The starting design is a 64-residue minibinder against the bacterial chemotaxis protein CheX. Its second strand pairs with a target strand, its helix lies across the neighbouring sheet and the target's C-terminal stretch, and a loop rests on a target helix. All structures and binding effects described here are computed, and none has been measured.

Target sequence: MANVNFLNPFLRAVQEVLQMEVGLQVRRGDLTLQNSAYTTSSITTLLSMVGAVRGVVLYGMDQPMALKLVSTMLGQEQEEFDDLAQSGIAEMGNVITGLAATYLTEAGYTCNISVPTVISGSGTMISTLDFRRLVVPLHTDFGDMSIHLALREDQKHMRTKLMLNNAQEGQAHEVQPPAPTPENILQLV

Starting design: MRKRYIIRYIDEDGEPETIIIYLYTGPDGFNLDDEEVIELDYPEPVSAETLKKILDAIIRQQLQ

Folding the sequences together gives this model.
Amino acid sequence: MANVNFLNPFLRAVQEVLQMEVGLQVRRGDLTLQNSAYTTSSITTLLSMVGAVRGVVLYGMDQPMALKLVSTMLGQEQEEFDDLAQSGIAEMGNVITGLAATYLTEAGYTCNISVPTVISGSGTMISTLDFRRLVVPLHTDFGDMSIHLALREDQKHMRTKLMLNNAQEGQAHEVQPPAPTPENILQLV
Amino acid sequence: MRKRYIIRYIDEDGEPETIIIYLYTGPDGFNLDDEEVIELDYPEPVSAETLKKILDAIIRQQLQ
Repeated sequence: MANVNFLNPFLRAVQEVLQMEVGLQVRRGDLTLQNSAYTTSSITTLLSMVGAVRGVVLYGMDQPMALKLVSTMLGQEQEEFDDLAQSGIAEMGNVITGLAATYLTEAGYTCNISVPTVISGSGTMISTLDFRRLVVPLHTDFGDMSIHLALREDQKHMRTKLMLNNAQEGQAHEVQPPAPTPENILQLV
Repeated sequence: MRKRYIIRYIDEDGEPETIIIYLYTGPDGFNLDDEEVIELDYPEPVSAETLKKILDAIIRQQLQ
């Protein structure tokens, strides 16, 4: 299941980043463990982690809260969720998750994060693959947001990565077709 | 580089919806100055299943 030991790095990171960038206090609501599929908030930022911790993290909020956050961070009023607002939300997700990853690495879970993906719309069905989500509601004076942690410890990565690098040592016996990418799928539809 | 995809789809209630997906790509993380905007003009909205496949592919690529 989701490992609740990964929660505190993200809570610390969100609280510290929102306080530092926005002057905003954060109150945590009740945790829930939910299935991987759900309908997103209208503004969702997704990042992945790889290494000793593997999976995805999502930050959800509505558009009015996202605009308040970005306006405060940039020091200028954002009335539309335009390219500048989207970039501010992506950067906030990157800073929060990067700081959480630093805390995880300090705790012995060496990991890296992906670049962020921002999803904007009326809400959509998304799935965190086969990872269940630890959902953390957060309450602020700007509104409510949620953290979704679909993370697992990857003991095989830490213990066997160096030992198993030679599994394909020197030779690949089969040519594999390229894995699907978002761009490849988008071109087919 | 940032790519913006404007995708029309049919939601679970059968209603047409629009979603915008921003993908950041690049060897050193994301960079706002290397933005390329790609807007998709499909004749019909994609199914909710196709949208789920797109989002799954994003996650799988990032987890590689």

## Design 1: Leu23→Ile and Lys53→Ile

Binder Leu23, in the second strand, packs against target Thr117, while Lys53, in the helix, grazes target Ile185. How do Leu23→Ile and Lys53→Ile change affinity?

Prediction: They probably leave it about the same, and the starting design is kept. Ile53 settles against target Ile185, but Ile23 only brushes target Pro116 and Thr117. A small gain in packing may offset a small loss.

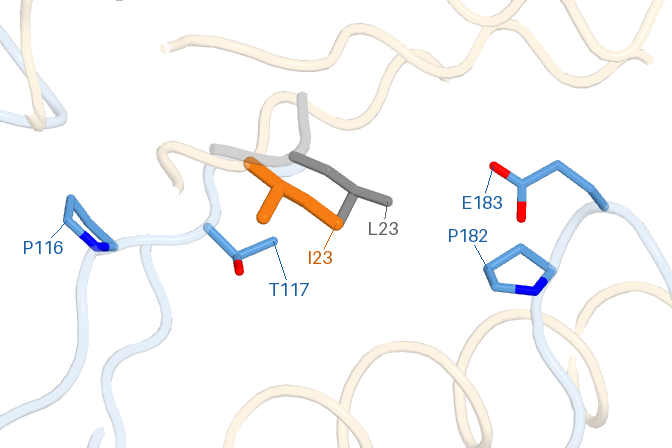
Leu23→Ile near target Pro116 and Thr117, with the old side chain gray, the new one orange and target residues blue. Throughout, dashed lines are the polar contacts of just the one model drawn; the description keeps to bonds found in a majority of the models.

## Design 2: Arg4→Ala and Tyr24→Leu

Binder Arg4, in the first strand, forms a salt bridge with target Asp83. Tyr24, in the second, hydrogen-bonds to target Gln86 and packs against it, Ala90, Val115 and Pro116. Do Arg4→Ala and Tyr24→Leu reduce affinity?

Prediction: Yes, they likely reduce it, and both are dropped. The variant cannot be placed reliably on the target. Alanine lacks the charge and leucine lacks the ring and hydroxyl, so either could be responsible.

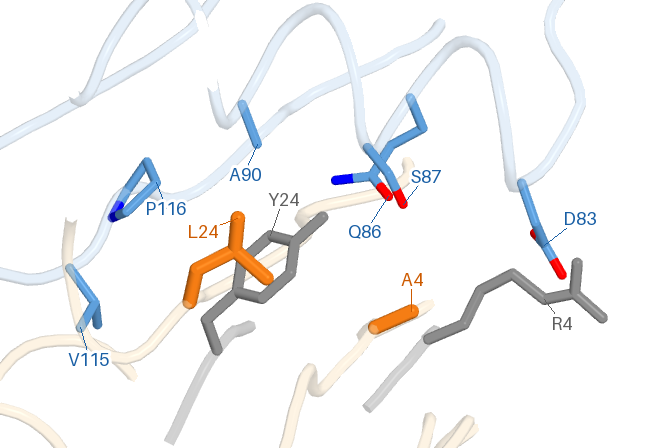
Arg4→Ala and Tyr24→Leu laid onto the earlier pose, near target Asp83, Gln86 and Pro116.

## Design 3: Leu51→Phe and Gln62→Gly

In the binder's helix, Leu51 just reaches target Thr124, and Gln62 hydrogen-bonds to target Ser48 and Thr117. Does a variant with Leu51→Phe and Gln62→Gly show enhanced affinity?

Prediction: No, it is expected to be diminished, and neither change stays. No dependable pose emerges. Glycine removes the side-chain hydrogen bonds and favors helices poorly, though the bulkier phenylalanine may also interfere.

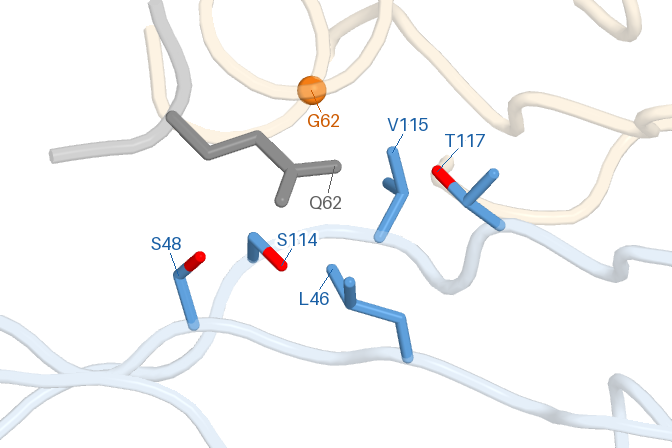
Gln62→Gly laid onto the earlier pose, near target Ser48, Ser114 and Thr117.

## Design 4: Arg2→Gln and Glu17→Met

Binder Arg2, in the first strand, makes a salt bridge to target Asp83 and hydrogen bonds to target Gln86 and Ser87. Glu17, in the second, hydrogen-bonds to target Ser122. What do Arg2→Gln and Glu17→Met do to affinity?

Prediction: They probably lower it, so the starting design stands. The variant's placement is uncertain. Each change removes a charge facing polar target groups, a plausible cost in both cases.

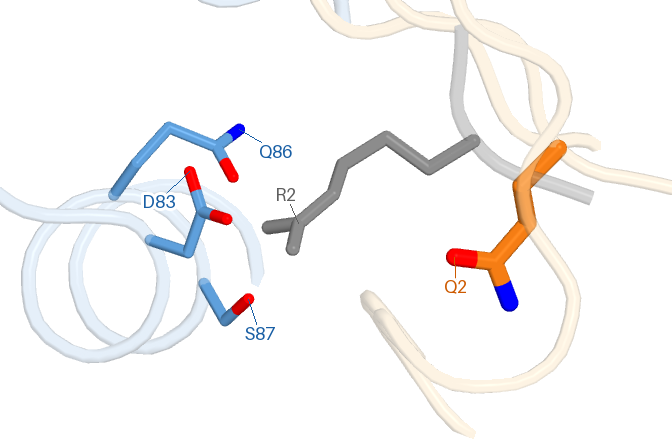
Arg2→Gln laid onto the earlier pose, near target Asp83, Gln86 and Ser87.

## Design 5: Lys52→Arg

Binder Lys52, in the helix, makes only glancing contact with target Ser127. Does Lys52→Arg reduce affinity?

Prediction: No, it raises the predicted affinity, making this the best design so far. Arg52 packs against target Met125, perhaps because its longer, flat-ended side chain reaches more surface while keeping the charge. That modest contact only partly explains the gain.

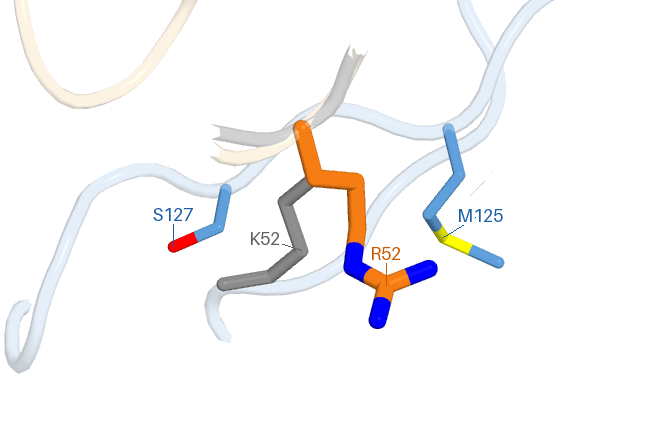
Lys52→Arg beside target Met125 and Ser127.

## Design 6: Ile58→Gly and Ile59→Asn

In the binder's helix, Ile58 rests on target Pro182, and Ile59 on target Leu46 and Leu129. Do Ile58→Gly and Ile59→Asn enhance affinity over the best design so far?

Prediction: No, modelled affinity is greatly diminished, and both are discarded. No reliable pose is found. The pair strips hydrophobic side chains from a nonpolar contact and may also destabilize the helix.

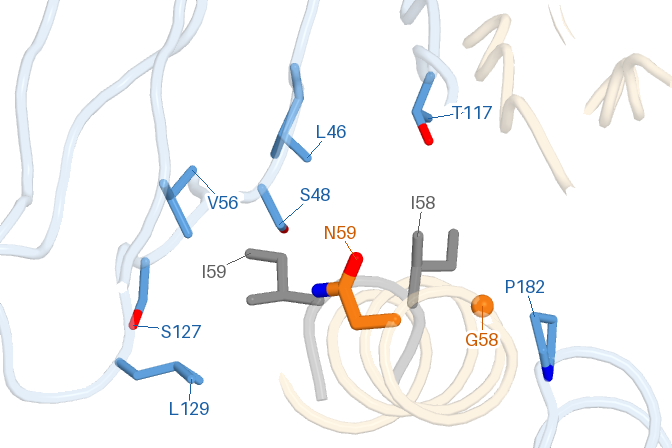
Ile58→Gly and Ile59→Asn laid onto the earlier pose, near target Leu46, Leu129 and Pro182.

## Design 7: Ile6→Lys and Gly29→Leu

Binder Ile6, in the first strand, has no lasting contact with the target, and Gly29, in a loop, skims target Val115. How do Ile6→Lys and Gly29→Leu change affinity?

Prediction: They probably raise it greatly, and both join Arg52 in the best design so far. Lys6 makes no persistent contact either. Leu29 packs against target Ala90, Glu91 and Pro116, and its backbone hydrogen-bonds to target Ser87. Binder Tyr22 gains a hydrogen bond to target Gln86, and binder Tyr24 now bonds to the backbone of target Gln86 and Ser87. The contacts point to leucine, although this pair alone cannot settle the credit.

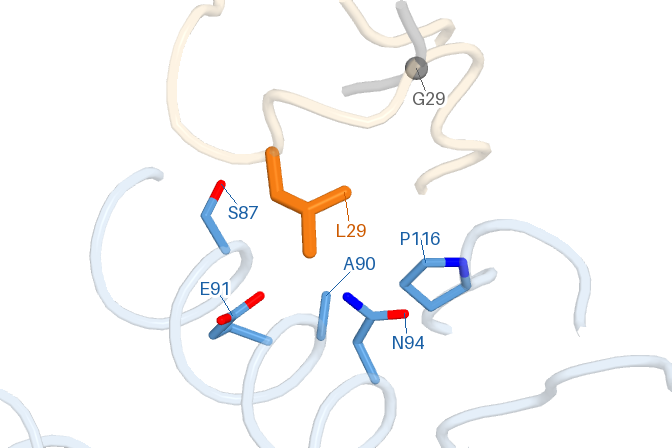
Gly29→Leu near target Ser87, Ala90, Glu91 and Pro116, with the old binder laid onto the new pose.

## Design 8: Leu29→Gly

Binder Leu29 lies against target Ala90, Glu91 and Pro116. With Lys6 still present, does Leu29→Gly reduce affinity?

Prediction: Yes, computed affinity falls sharply, so leucine stays. Gly29 holds no stable contact, and the hydrogen bonds that binder Tyr22 and Tyr24 had gained disappear. This isolates Leu29 as important, probably because it covers a nonpolar patch and steadies the nearby strand.

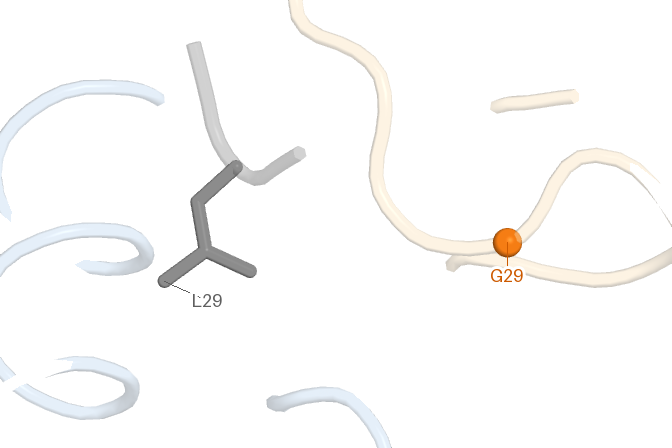
Leu29→Gly with the old binder laid onto the new pose, and no target residue close enough to be drawn.

## Design 9: Leu23→Glu and Leu32→Pro

Binder Leu23 packs against target Thr117, and Leu32, in the loop, against target Asp83. Does a variant with Leu23→Glu and Leu32→Pro show enhanced affinity?

Prediction: No, it is likely much diminished, and neither is kept. The pose is unreliable. Glutamate may partly bury a charge beside the paired strands, and proline may distort the loop.

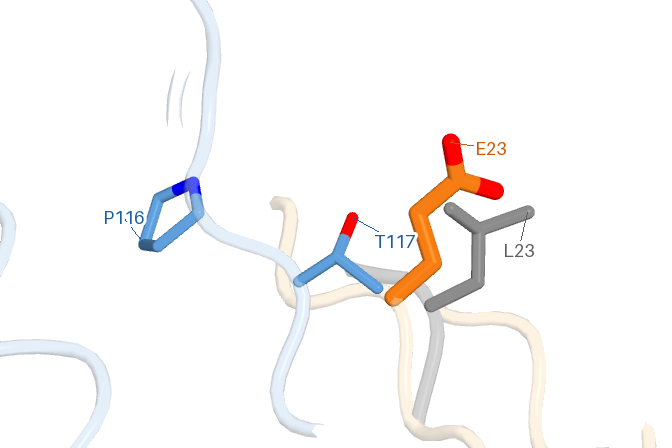
Leu23→Glu beside target Pro116 and Thr117.

## Design 10: Arg2→Tyr and Ala57→His

Binder Arg2 pairs with target Asp83 and hydrogen-bonds to target Gln86. Ala57, in the helix, lightly touches target Pro180, Thr181, Pro182 and Ile185. How do Arg2→Tyr and Ala57→His affect affinity?

Prediction: They probably lower it a great deal, and both are dropped. Tyr2 hydrogen-bonds to target Asp83 but cannot form a salt bridge. His57 packs against target Leu186, while binder Tyr5 loses target Glu183. The lost charge or a shift in the target's C-terminal stretch could be the cause.

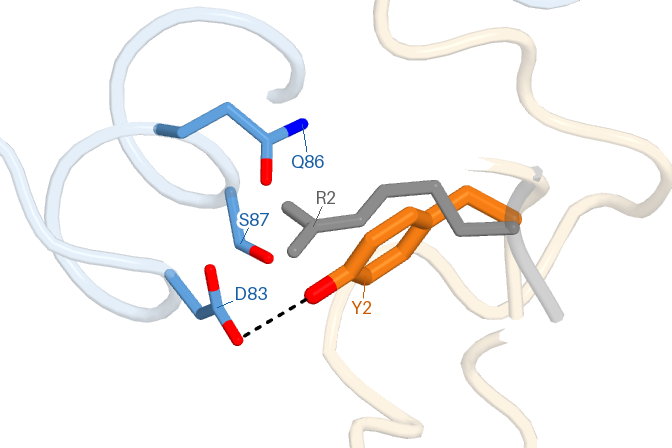
Arg2→Tyr beside target Asp83, Gln86 and Ser87.

## Design 11: Tyr24→Gln

Binder Tyr24 hydrogen-bonds to target Gln86, Ser87 and Pro116, and packs against target Ser87, Ala90, Val115 and Pro116. Does Tyr24→Gln reduce affinity?

Prediction: Yes, a large reduction is expected, so tyrosine remains. Gln24 retains only the packing on target Val115 and Pro116. The site seems to need a long, rigid ring with a hydroxyl to span the gap between target strand and helix, which also fits the result with leucine here.

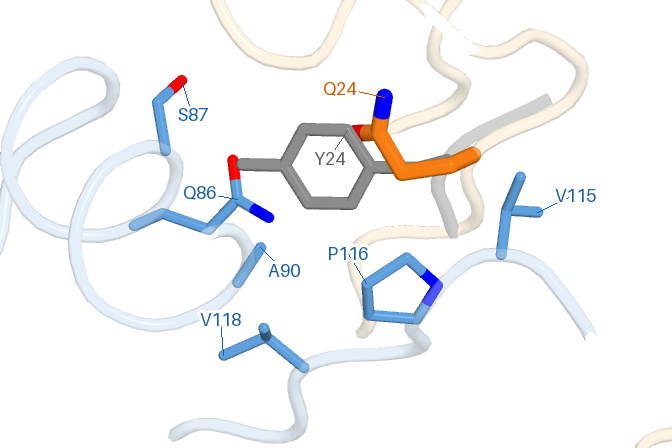
Tyr24→Gln among target Gln86, Ser87, Ala90, Val115 and Pro116.

## Design 12: Tyr24→Gln and Gln62→His

Binder Tyr24 links target Pro116 to the helix at Gln86 and Ser87, while binder Gln62 hydrogen-bonds to target Ser48 and Thr117. Do Tyr24→Gln and Gln62→His together enhance affinity over the best design so far?

Prediction: No, predicted affinity is far lower, and neither carries forward. Gln24 again packs only on target Val115 and Pro116. His62 hydrogen-bonds to target Ser48, Ser114 and Thr117 and packs against target Leu46. Since Tyr24→Gln alone is so costly, histidine's own effect is unclear, but it does not make up the loss.

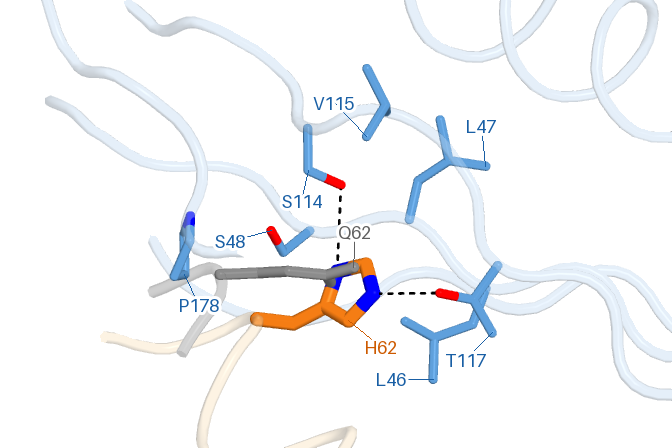
Gln62→His near target Leu46, Ser48, Ser114 and Thr117.

## Design 13: Gly26→Pro and Ile54→Val

Binder Gly26, in the loop, grazes target Val115. Ile54, in the helix, nestles against target Pro182, Ile185 and Leu186. How do Gly26→Pro and Ile54→Val change affinity?

Prediction: They probably lower it sharply, and both are set aside. Neither new residue keeps a regular contact with the target. Valine may be too short for this hydrophobic cluster, and proline may force the loop out of shape.

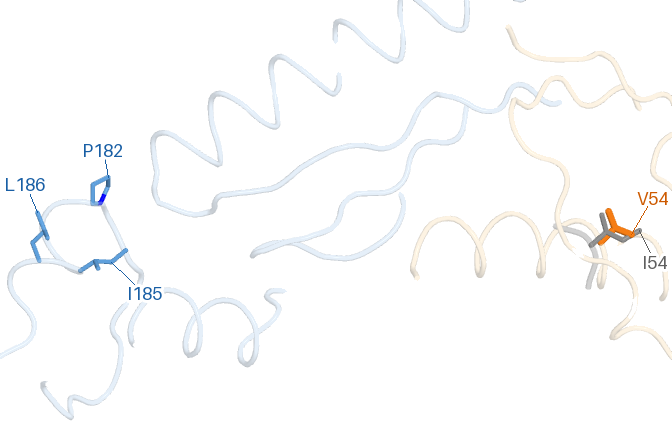
Ile54→Val beside target Pro182, Ile185 and Leu186.

## Design 14: Ile59→Trp and Gln62→Asn

Binder Ile59 packs against target Leu46, Val56 and Leu129, and binder Gln62 bonds to target Ser48 and Thr117. Do Ile59→Trp and Gln62→Asn reduce affinity?

Prediction: Yes, modelled affinity drops steeply, and neither is retained. Trp59 keeps target Leu46 and Val56 but loses Leu129, and Asn62 has no consistent contact. Asparagine may fall short of the hydroxyls, or the bulky tryptophan may lift the helix away.

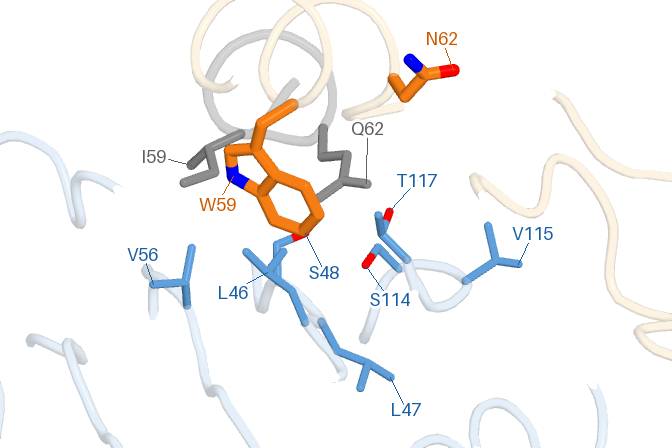
Ile59→Trp and Gln62→Asn near target Leu46, Ser48, Val56 and Thr117.

## Design 15: Leu32→Glu

Binder Leu32 rests against target Asp83. Does the Leu32→Glu variant show enhanced affinity?

Prediction: No, it is expected to be far weaker, so leucine stays. Glu32 hardly reaches target Asp83. The change probably gives up leucine's packing and adds repulsion, in a region where binder Glu35 already lies near that aspartate.

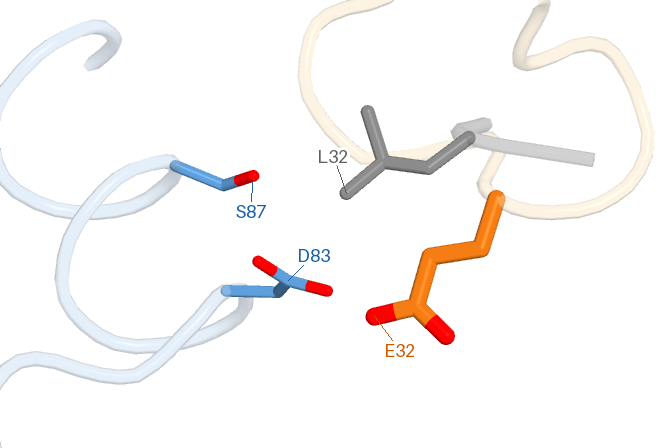
Leu32→Glu near target Asp83 and Ser87.

## Design 16: Ile59→His and Gln61→Thr

Binder Ile59 sits on target Leu46, Val56 and Leu129, while Gln61, also in the helix, brushes target Ala179, Thr181 and Pro182. How do Ile59→His and Gln61→Thr change affinity?

Prediction: They probably lower it, and both are dropped. His59 keeps all three neighbours, Thr61 skims target Pro177, Pro178 and Pro180, and binder Gln62 loses its hydrogen bond to target Ser48. A polar ring may suit this hydrophobic patch poorly, or threonine may weaken the helix.

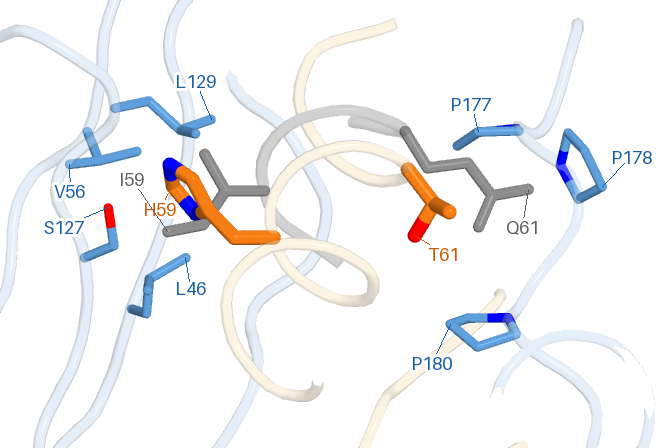
Ile59→His and Gln61→Thr near target Leu46, Val56, Leu129 and Pro180.

## The resulting design

Design 7 is the best overall, carrying Ile6→Lys, Gly29→Leu and Lys52→Arg. It is predicted to bind far better than the starting design, with a confidently modelled interface.

Final design: MRKRYKIRYIDEDGEPETIIIYLYTGPDLFNLDDEEVIELDYPEPVSAETLRKILDAIIRQQLQ

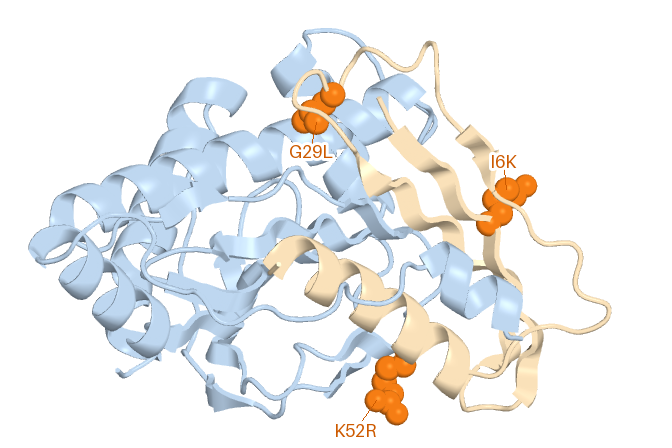
The whole final complex, with the target pale blue, the binder pale orange and the side chains that differ from the start as orange spheres.

## What CheX wants from a binder

The predictions favor a binder strand paired with the target backbone at Pro116, Val118 and Ser120, with the surface between that strand and the target helix well covered. Single changes give the firmest support to three binder residues: leucine at 29 on target Ala90, Glu91 and Pro116; tyrosine at 24 reaching target Gln86 and Ser87; and leucine at 32 against target Asp83. Arginine is favored over lysine at binder position 52, though its contact with target Met125 is not a steady feature of the final interface.

Paired changes suggest the rest less firmly. The predictions favor arginines at binder positions 2 and 4 facing target Asp83, and a branched hydrophobic residue at 23. Along the binder's helix they favor isoleucines at 54 and 58 against the target's C-terminal stretch, isoleucine at 59 on target Leu46, Val56 and Leu129, and a polar side chain at 62 long enough to reach target Ser48 and Thr117. They disfavor adding negative charge near target Asp83, shrinking the hydrophobic anchors or making them polar, and, more tentatively, putting glycine in the helix or proline in the contacting loop.